# Editing a nanobody against a Shuttleworthia protein

The target was a dinitrogenase iron-molybdenum cofactor biosynthesis domain-containing protein from Shuttleworthia: MPDRRIPMGLNYVAVTYDAGKPIPRFEKASYFNIYYVKAGKYSHGQMLSTLDIPADQLVDQLTAMRIKRVIARDFAPKSMALLRKAGIEFYGFSGGTDAAIAAYTRGELSPL

The starting binder was a 118-residue nanobody: QVQLVESGGGLVQAGGSLRLSCVVSGSYTNVISQGWYRQAPGKQRELVAAIFSNGSTYYVDSVKGRFTISKDNAKKTVYLQMNSLKPEDTADYFCNLMIREEGVRDVWGQGTQVTVSS

A model of the two together, with the target as the first chain:
Amino acid sequence: MPDRRIPMGLNYVAVTYDAGKPIPRFEKASYFNIYYVKAGKYSHGQMLSTLDIPADQLVDQLTAMRIKRVIARDFAPKSMALLRKAGIEFYGFSGGTDAAIAAYTRGELSPL
Amino acid sequence: QVQLVESGGGLVQAGGSLRLSCVVSGSYTNVISQGWYRQAPGKQRELVAAIFSNGSTYYVDSVKGRFTISKDNAKKTVYLQMNSLKPEDTADYFCNLMIREEGVRDVWGQGTQVTVSS
């Protein structure tokens, strides 16, 4: 029988995004940029708006996308607790979205 | 007690269109998202499209520009309009409702088969 469980998220990474700026703090993001990562390569999928989503519900949005990895400049303690509870690995990075995902893909970032 | 019932699947030629419907019944609150997933034989189930509480939508790259997710709150129905269908779109399609209770909870429909012939 087809397996209805969803073993997704291992190849998808969210990066916080604010147009024309370095990637923002998790709680201040205007968007998530969604990247597919496999075999040392990455490709950009699309942006997902976080407009009108309260900070304490951003982790639910990632869960709904089955995303298990997120990169932001940094994270507030409450968000880190929620991410850990949801089983989502999180990474800090200073710089642009392309630089963040490239560094992640090269294995240069460690989870917080 | 929430139930999801999909309909609208079937056999269609490549380039054709289908509209899937998902009727949601029962009591629920705190909706995180509603979405469509698909599973082809021998493959893992994948997210196809989602609509979030803020109205934003997400599509897997392979269907972007061809598929449209929408909802009619009065009818408690979620739709997936599938245009320009390709044989690669052949799969069992499942409606999903994700809600927040104590934790995140998925509710699934039973699926509707879409077969795209060349």

The site centered on a target helix bearing Asp60, Gln61, Thr63, Ala64 and Met65, flanked by a strand and loops. The nanobody's second binding loop, CDR2, spanned the helix and strand, while CDR1 touched the helix and CDR3 formed salt bridges to target Asp60 and Arg66. Residue numbers here run sequentially along each chain, without an antibody numbering scheme.

All structures and binding effects described here were computed, and none was measured. Each round edited the reference, meaning the best design up to that point.

## CDR2 and the CDR3 loop

Round 1 changed binder phenylalanine 52 to arginine and tyrosine 59 to aspartate, and the variant was predicted to bind far more weakly. Phe52 had rested against target Leu48, Gln61, Ala64 and Met65, while the backbone of Tyr59 had hydrogen-bonded to target Gln46. The variant could not be placed reliably. A charge in that largely nonpolar patch was a plausible cause, though either edit could have contributed.

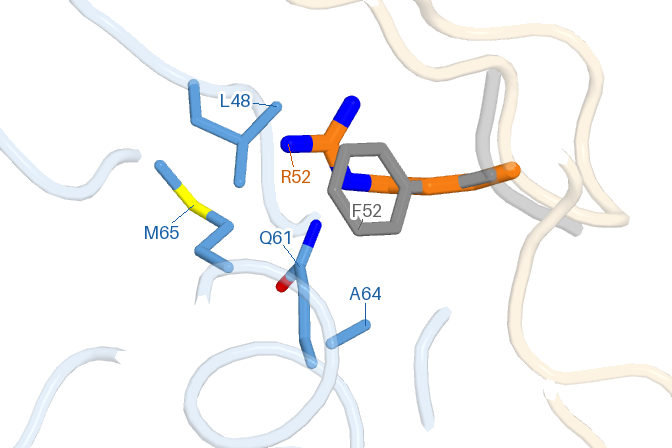
Phenylalanine 52 (gray) to arginine (orange), overlaid on the earlier pose, with target Leu48, Gln61, Ala64 and Met65 in blue. Each close-up shows one of several predicted models, with close polar atoms joined by dashes; the text goes by what most predictions agree on, which may be fewer bonds.

In round 2, binder serine 53 to glutamine left predicted binding about the same. The serine had no regular partner, whereas the longer glutamine hydrogen-bonded to target Gln57. An exposed hydrogen bond often gains little because it replaces bonds to water. The edit was not kept.

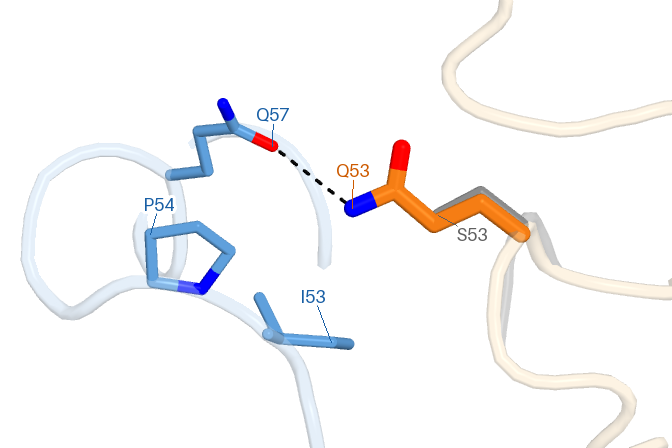
Serine 53 to glutamine, beside target Ile53, Pro54 and Gln57.

Round 3 tried binder glycine 103 to tyrosine, which was computed to be roughly neutral. Neither residue made lasting contact with the target, so the added ring apparently had nothing to grip. Glycine stayed.

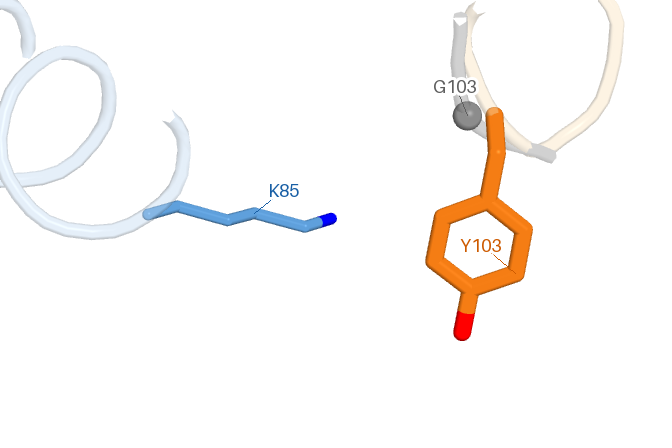
Glycine 103 to tyrosine, with target Lys85.

Round 4 paired binder serine 56 to lysine with valine 104 to leucine, giving a poorer predicted binder. Lys56 only grazed target Ser49, and Leu104 met target Thr63 as valine had. Meanwhile, binder Asn54 lost its hydrogen bonds to the target backbone and its contact with target Ile53. The larger side chains seemed to add nothing to offset this.

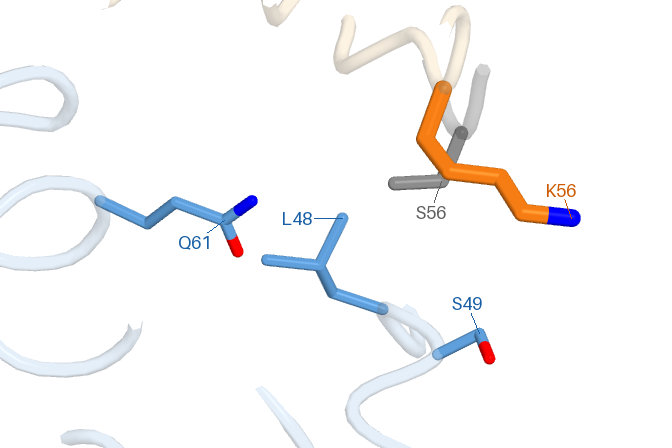
Serine 56 to lysine, near target Leu48, Ser49 and Gln61.

In round 5, binder asparagine 54 to serine was predicted to improve binding. Asparagine had bonded to the backbone of target Ser49 and Leu51. Serine instead hydrogen-bonded to target Gln61 and lay against target Ile53 and Gln57. Binder Ser53 gained a hydrogen bond to target Asp60 and binder Ile32 reached target Thr63, although binder Tyr58 lost some packing. The shorter side chain may have let the loops settle onto the helix. This design became the reference.

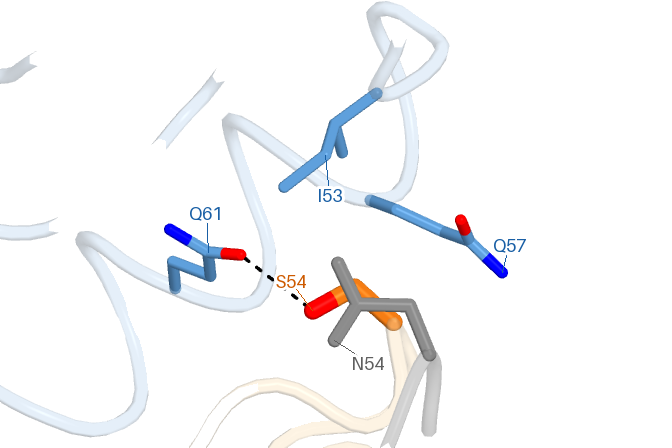
Asparagine 54 to serine, with the old binder overlaid on the new pose, beside target Ile53, Gln57 and Gln61.

## The helix face and its flanks

Round 6 changed binder serine 33 to alanine and methionine 98 to isoleucine, and the result was predicted to bind worse. Position 33 only brushed target Ala64 in either form. Met98 had covered target Thr63 and Ala64, but isoleucine reached only the alanine. The helix contacts recently gained by binder Ile32 and Ser53 also disappeared.

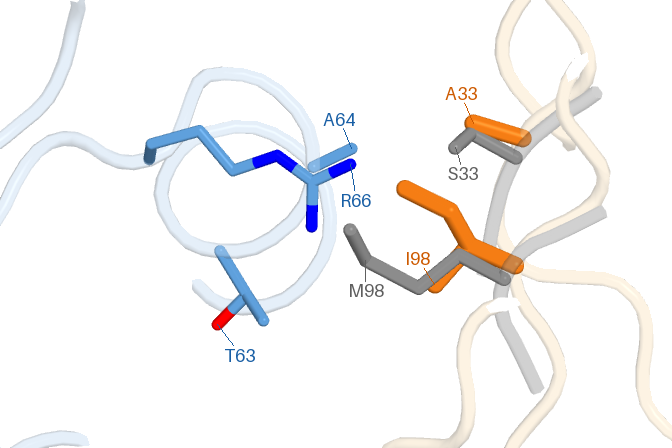
Methionine 98 to isoleucine and serine 33 to alanine, with target Thr63, Ala64 and Arg66.

Binder isoleucine 32 to valine and tyrosine 58 to histidine, combined in round 7, were computed to be strongly unfavorable. The shorter valine held target Asp60 but lost target Thr63. His58 kept the hydrogen bond to target Gln46 and lay against target Leu48 and Met65. Elsewhere, binder Tyr37 parted from target Ile6, and binder Ser53 from target Asp60. These scattered losses could not be assigned to either edit.

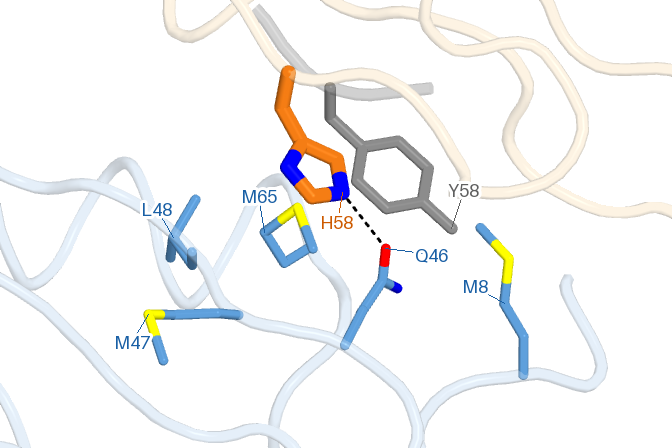
Tyrosine 58 to histidine, among target Gln46, Leu48 and Met65.

Round 8 tested binder methionine 98 to isoleucine alone, and it was predicted to impair binding. Position 98 again lost target Thr63, and binder Ile32 and Ser53 lost the same contacts as in round 6, despite some new packing elsewhere. This edit was therefore enough to do harm. Isoleucine branches near the backbone and probably could not follow the helix surface as flexible methionine did.

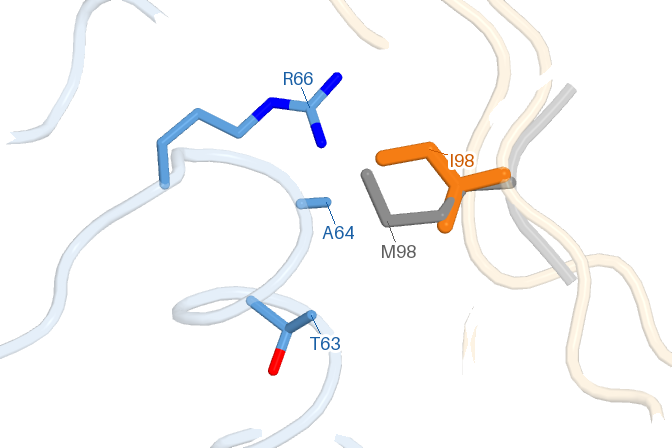
Methionine 98 to isoleucine, facing target Thr63, Ala64 and Arg66.

With binder valine 104 to threonine and aspartate 106 to lysine, the round 9 design was predicted to bind far worse. Val104 had touched target Thr63, and Asp106 had formed the salt bridge to target Arg66. The nanobody now sat differently, with Thr104 bonded to target Ser30 and Lys106 to the backbone of target Leu51. Putting a positive charge opposite the arginine likely helped dislodge it.

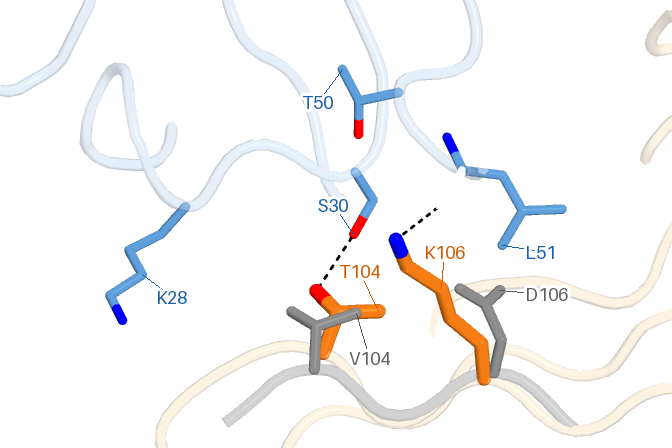
Aspartate 106 to lysine and valine 104 to threonine, with the old binder overlaid on the new pose, near target Ser30 and Leu51.

Round 10 combined binder serine 53 to asparagine with methionine 98 to glutamine and produced a much poorer predicted binder. Ser53 had bonded to target Asp60, and Met98 had covered target Thr63 and Ala64. No dependable binding arrangement emerged. Glutamine has roughly methionine's reach, but its polar tip may have suited that surface badly, and the asparagine could also have played a part.

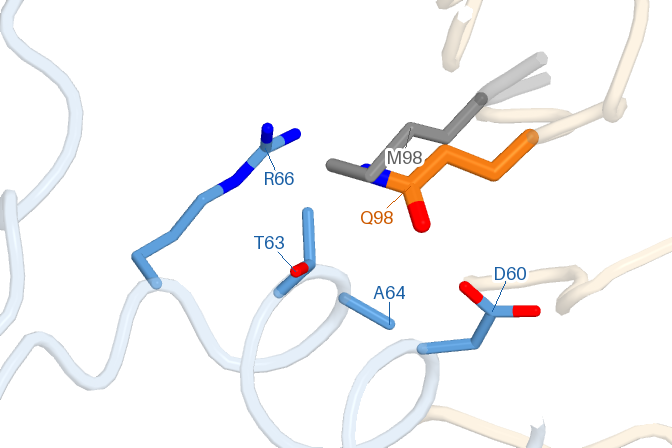
Methionine 98 to glutamine, with target Asp60, Thr63, Ala64 and Arg66.

In round 11, binder serine 56 to tryptophan was predicted to impair binding severely. Serine had only skimmed target Ser49, Ile53 and Gln61. Tryptophan pressed against target Gln61, but binder Phe52 lost target Met65, and binder Ile32 and Ser53 each lost a helix contact. The large ring may have crowded Phe52 and disturbed the fit.

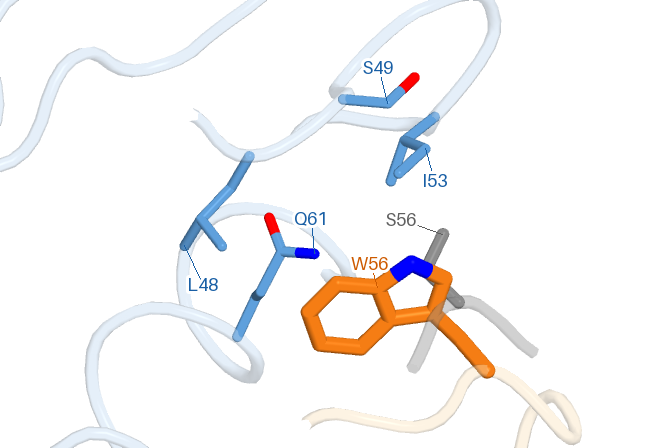
Serine 56 to tryptophan, beside target Leu48, Ser49, Ile53 and Gln61.

Round 12 changed binder methionine 98 to histidine, and the variant was predicted to bind far more weakly. Methionine's packing against target Thr63 and Ala64 gave way to a complex too uncertain to interpret. As with the other replacements here, the result suggested a need for a flexible, nonpolar chain.

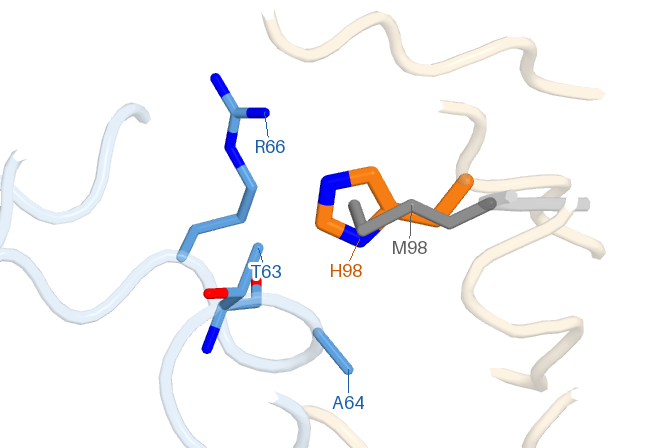
Methionine 98 to histidine, facing target Thr63, Ala64 and Arg66.

## Between the helix and the strand

Round 13 brought binder serine 33 to leucine and phenylalanine 52 to leucine, a pair computed to be highly unfavorable. Ser33 had sat at the edge of target Ala64, and Phe52 had bridged the helix and strand. The variant had no trustworthy placement, so crowding at position 33 and lost coverage at position 52 both remained possible explanations.

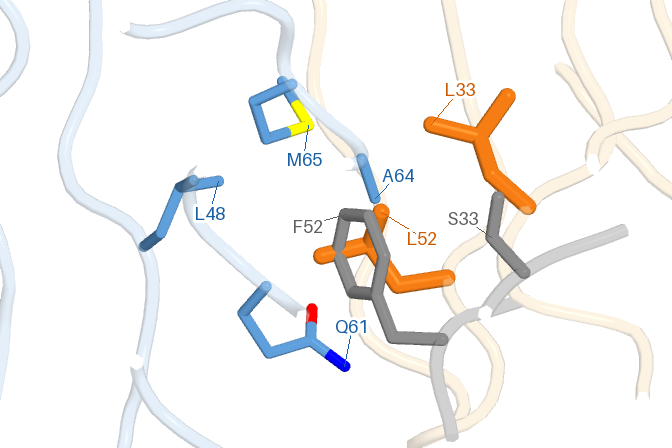
Phenylalanine 52 to leucine and serine 33 to leucine, with target Leu48, Gln61, Ala64 and Met65.

Round 14 changed binder phenylalanine 52 to isoleucine and serine 56 to tryptophan, and the design was predicted to bind more tightly. Of phenylalanine's partners, Ile52 kept only target Gln61. Trp56 spread across target Ile53, Gln61 and Met65 and hydrogen-bonded to the backbone of target Ser49. The nanobody shifted, bringing its Ser33 onto target Ala64 and its Leu47 onto target Met65, while its Ser53 traded target Asp60 for Gln57.

Tryptophan alone had been strongly unfavorable in round 11, so its effect depended on its neighbor. The smaller residue at 52 probably made room for the ring. Both edits entered the reference.

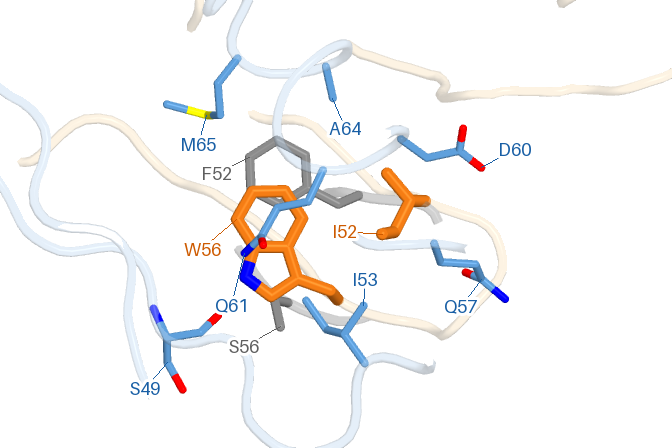
Phenylalanine 52 to isoleucine and serine 56 to tryptophan, with target Ser49, Ile53, Gln61 and Met65.

Binder isoleucine 52 to leucine, in round 15, gave a poorer predicted binder. Leucine touched target Asp60 as well as Gln61, but binder Ser33 came away from target Ala64. In the binder's framework, Arg45 lost target Ile6 and approached the like-charged target Arg4. Moving one branch point may have been enough to alter how the nanobody sat.

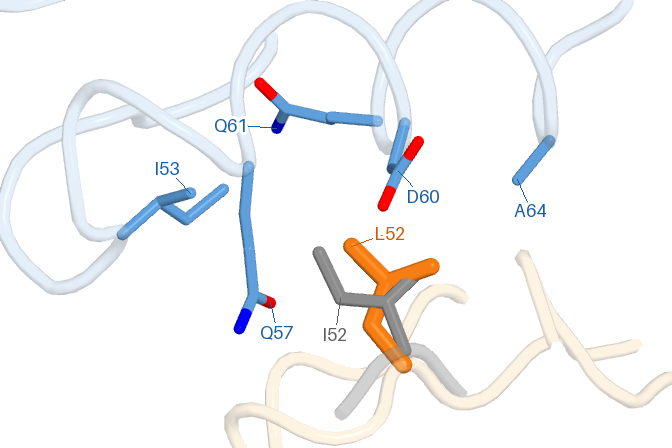
Isoleucine 52 to leucine, near target Asp60, Gln61 and Ala64.

## Around target Ala64 and Met65

Round 16 combined binder alanine 50 to proline with serine 53 to glutamine, and the pair was predicted to improve binding. Alanine had made no consistent contact, whereas the proline ring rested on target Ala64. Binder Tyr58 also gained packing and a hydrogen bond with target Gln46. Positions 53 and 54 each gave up a hydrogen bond to target Gln57, which Gln53 only grazed. Proline thus seemed the likelier contributor, though it was not tested alone. Both edits were carried forward.

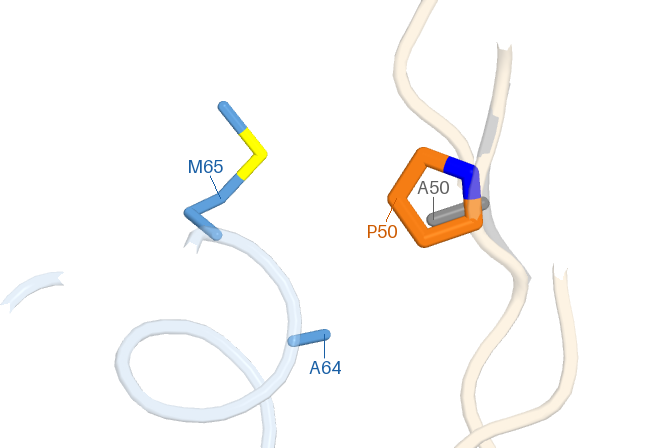
Alanine 50 to proline, beside target Ala64 and Met65.

In round 17, binder serine 33 to threonine and asparagine 96 to phenylalanine were computed to be unfavorable. Threonine met target Ala64 as serine had, and phenylalanine, like asparagine, scarcely reached target Arg66. Binder Ser54 and Met98 even gained interactions, so the contacts did not explain the decline.

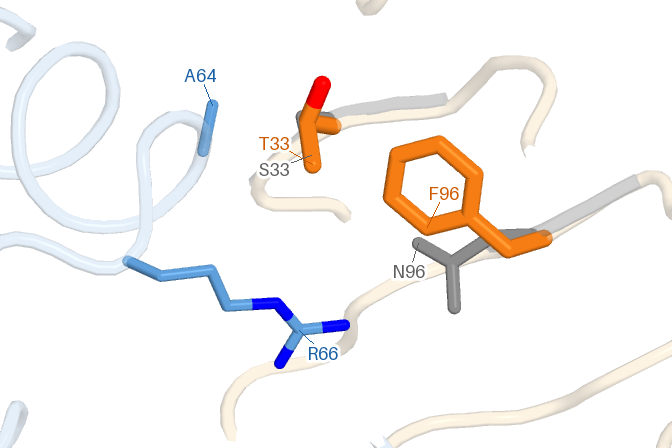
Serine 33 to threonine and asparagine 96 to phenylalanine, with target Ala64 and Arg66.

Round 18 changed binder serine 54 to lysine and tyrosine 58 to alanine, and the variant was predicted to bind much worse. Lys54 leaned on target Gln57 without serine's backbone hydrogen bond. Tyr58 had engaged target Gln46, Leu48 and Met65, but alanine retained only the methionine. Despite new contacts, including one from binder Lys64 to target Gln46, losing the ring's hold on the strand was a plausible cost. The lysine's share was unknown.

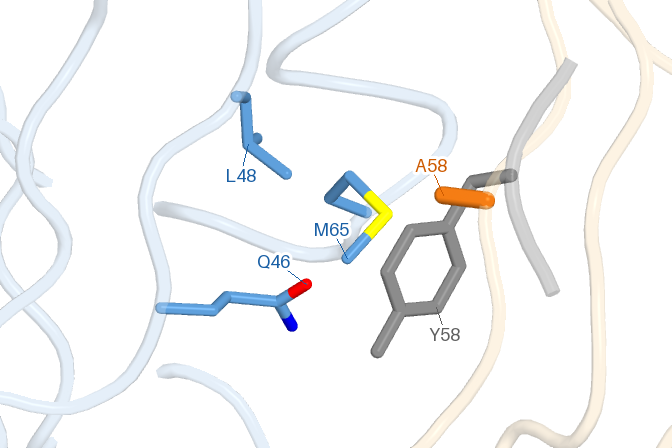
Tyrosine 58 to alanine, facing target Gln46, Leu48 and Met65.

In round 19, binder serine 33 to aspartate was predicted to impair binding greatly. Serine had fitted against target Ala64, and the variant found no convincing position on the target. Aspartate probably placed a charge against a methyl group that could not compensate it for lost water.

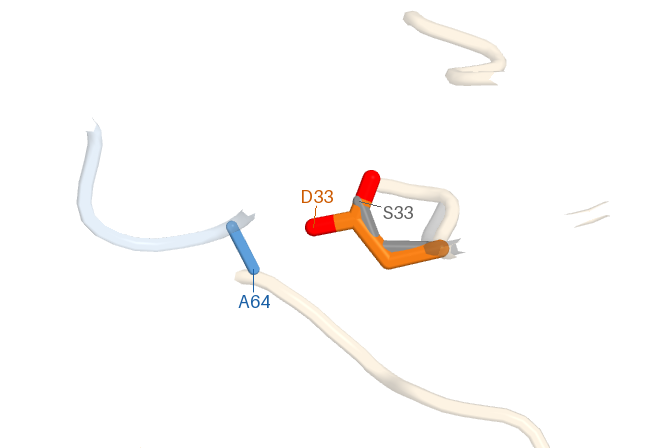
Serine 33 to aspartate, overlaid on the earlier pose, with target Ala64.

## The whole interface

The best design came from round 16 and was predicted to bind far more tightly than the starting nanobody. It carried alanine 50 to proline, phenylalanine 52 to isoleucine, serine 53 to glutamine, asparagine 54 to serine and serine 56 to tryptophan.

Its sequence was: QVQLVESGGGLVQAGGSLRLSCVVSGSYTNVISQGWYRQAPGKQRELVAPIIQSGWTYYVDSVKGRFTISKDNAKKTVYLQMNSLKPEDTADYFCNLMIREEGVRDVWGQGTQVTVSS

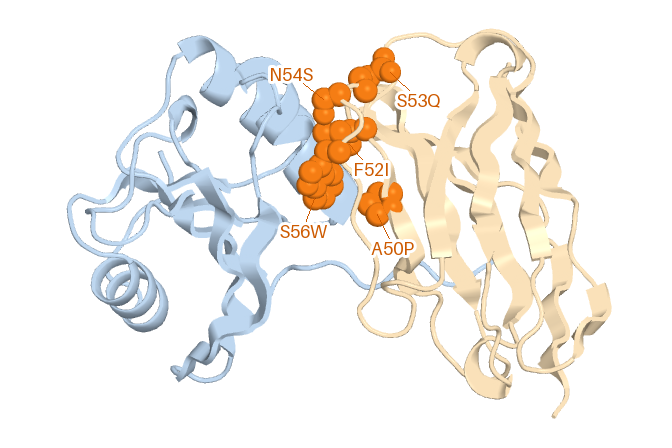
The final complex, with the target in pale blue, the binder in pale orange and the side chains that differ from the start as orange spheres.

The predictions favored aromatic coverage of target Leu48 and Met65, supplied by binder Trp56 and Tyr58, each also hydrogen-bonded to the target's strand. Tryptophan was favorable alongside isoleucine at binder position 52, less so with leucine, and strongly unfavorable with phenylalanine. Small serine was preferred to asparagine at 54, while position 53 appeared to accept serine or glutamine.

Along the helix, the favored design placed compact, uncharged Ser33 and Pro50 against target Ala64, and nonpolar Ile32, Met98 and Val104 around target Thr63. It kept complementary charges, with binder Arg100 opposite target Asp60 and binder Asp106 opposite target Arg66. Its framework residues Tyr37, Leu47 and Trp108 added packing, though they were never edited.

The clearest things to avoid, judging from single edits, were aspartate at binder position 33, a branched or polar ring side chain in place of Met98, and large rings at both 52 and 56. Paired edits also argued against reversing the charge at 106 or removing the ring at 58. Above all, the predictions favored choosing neighboring side chains together, so that a large one had room to lie against the target.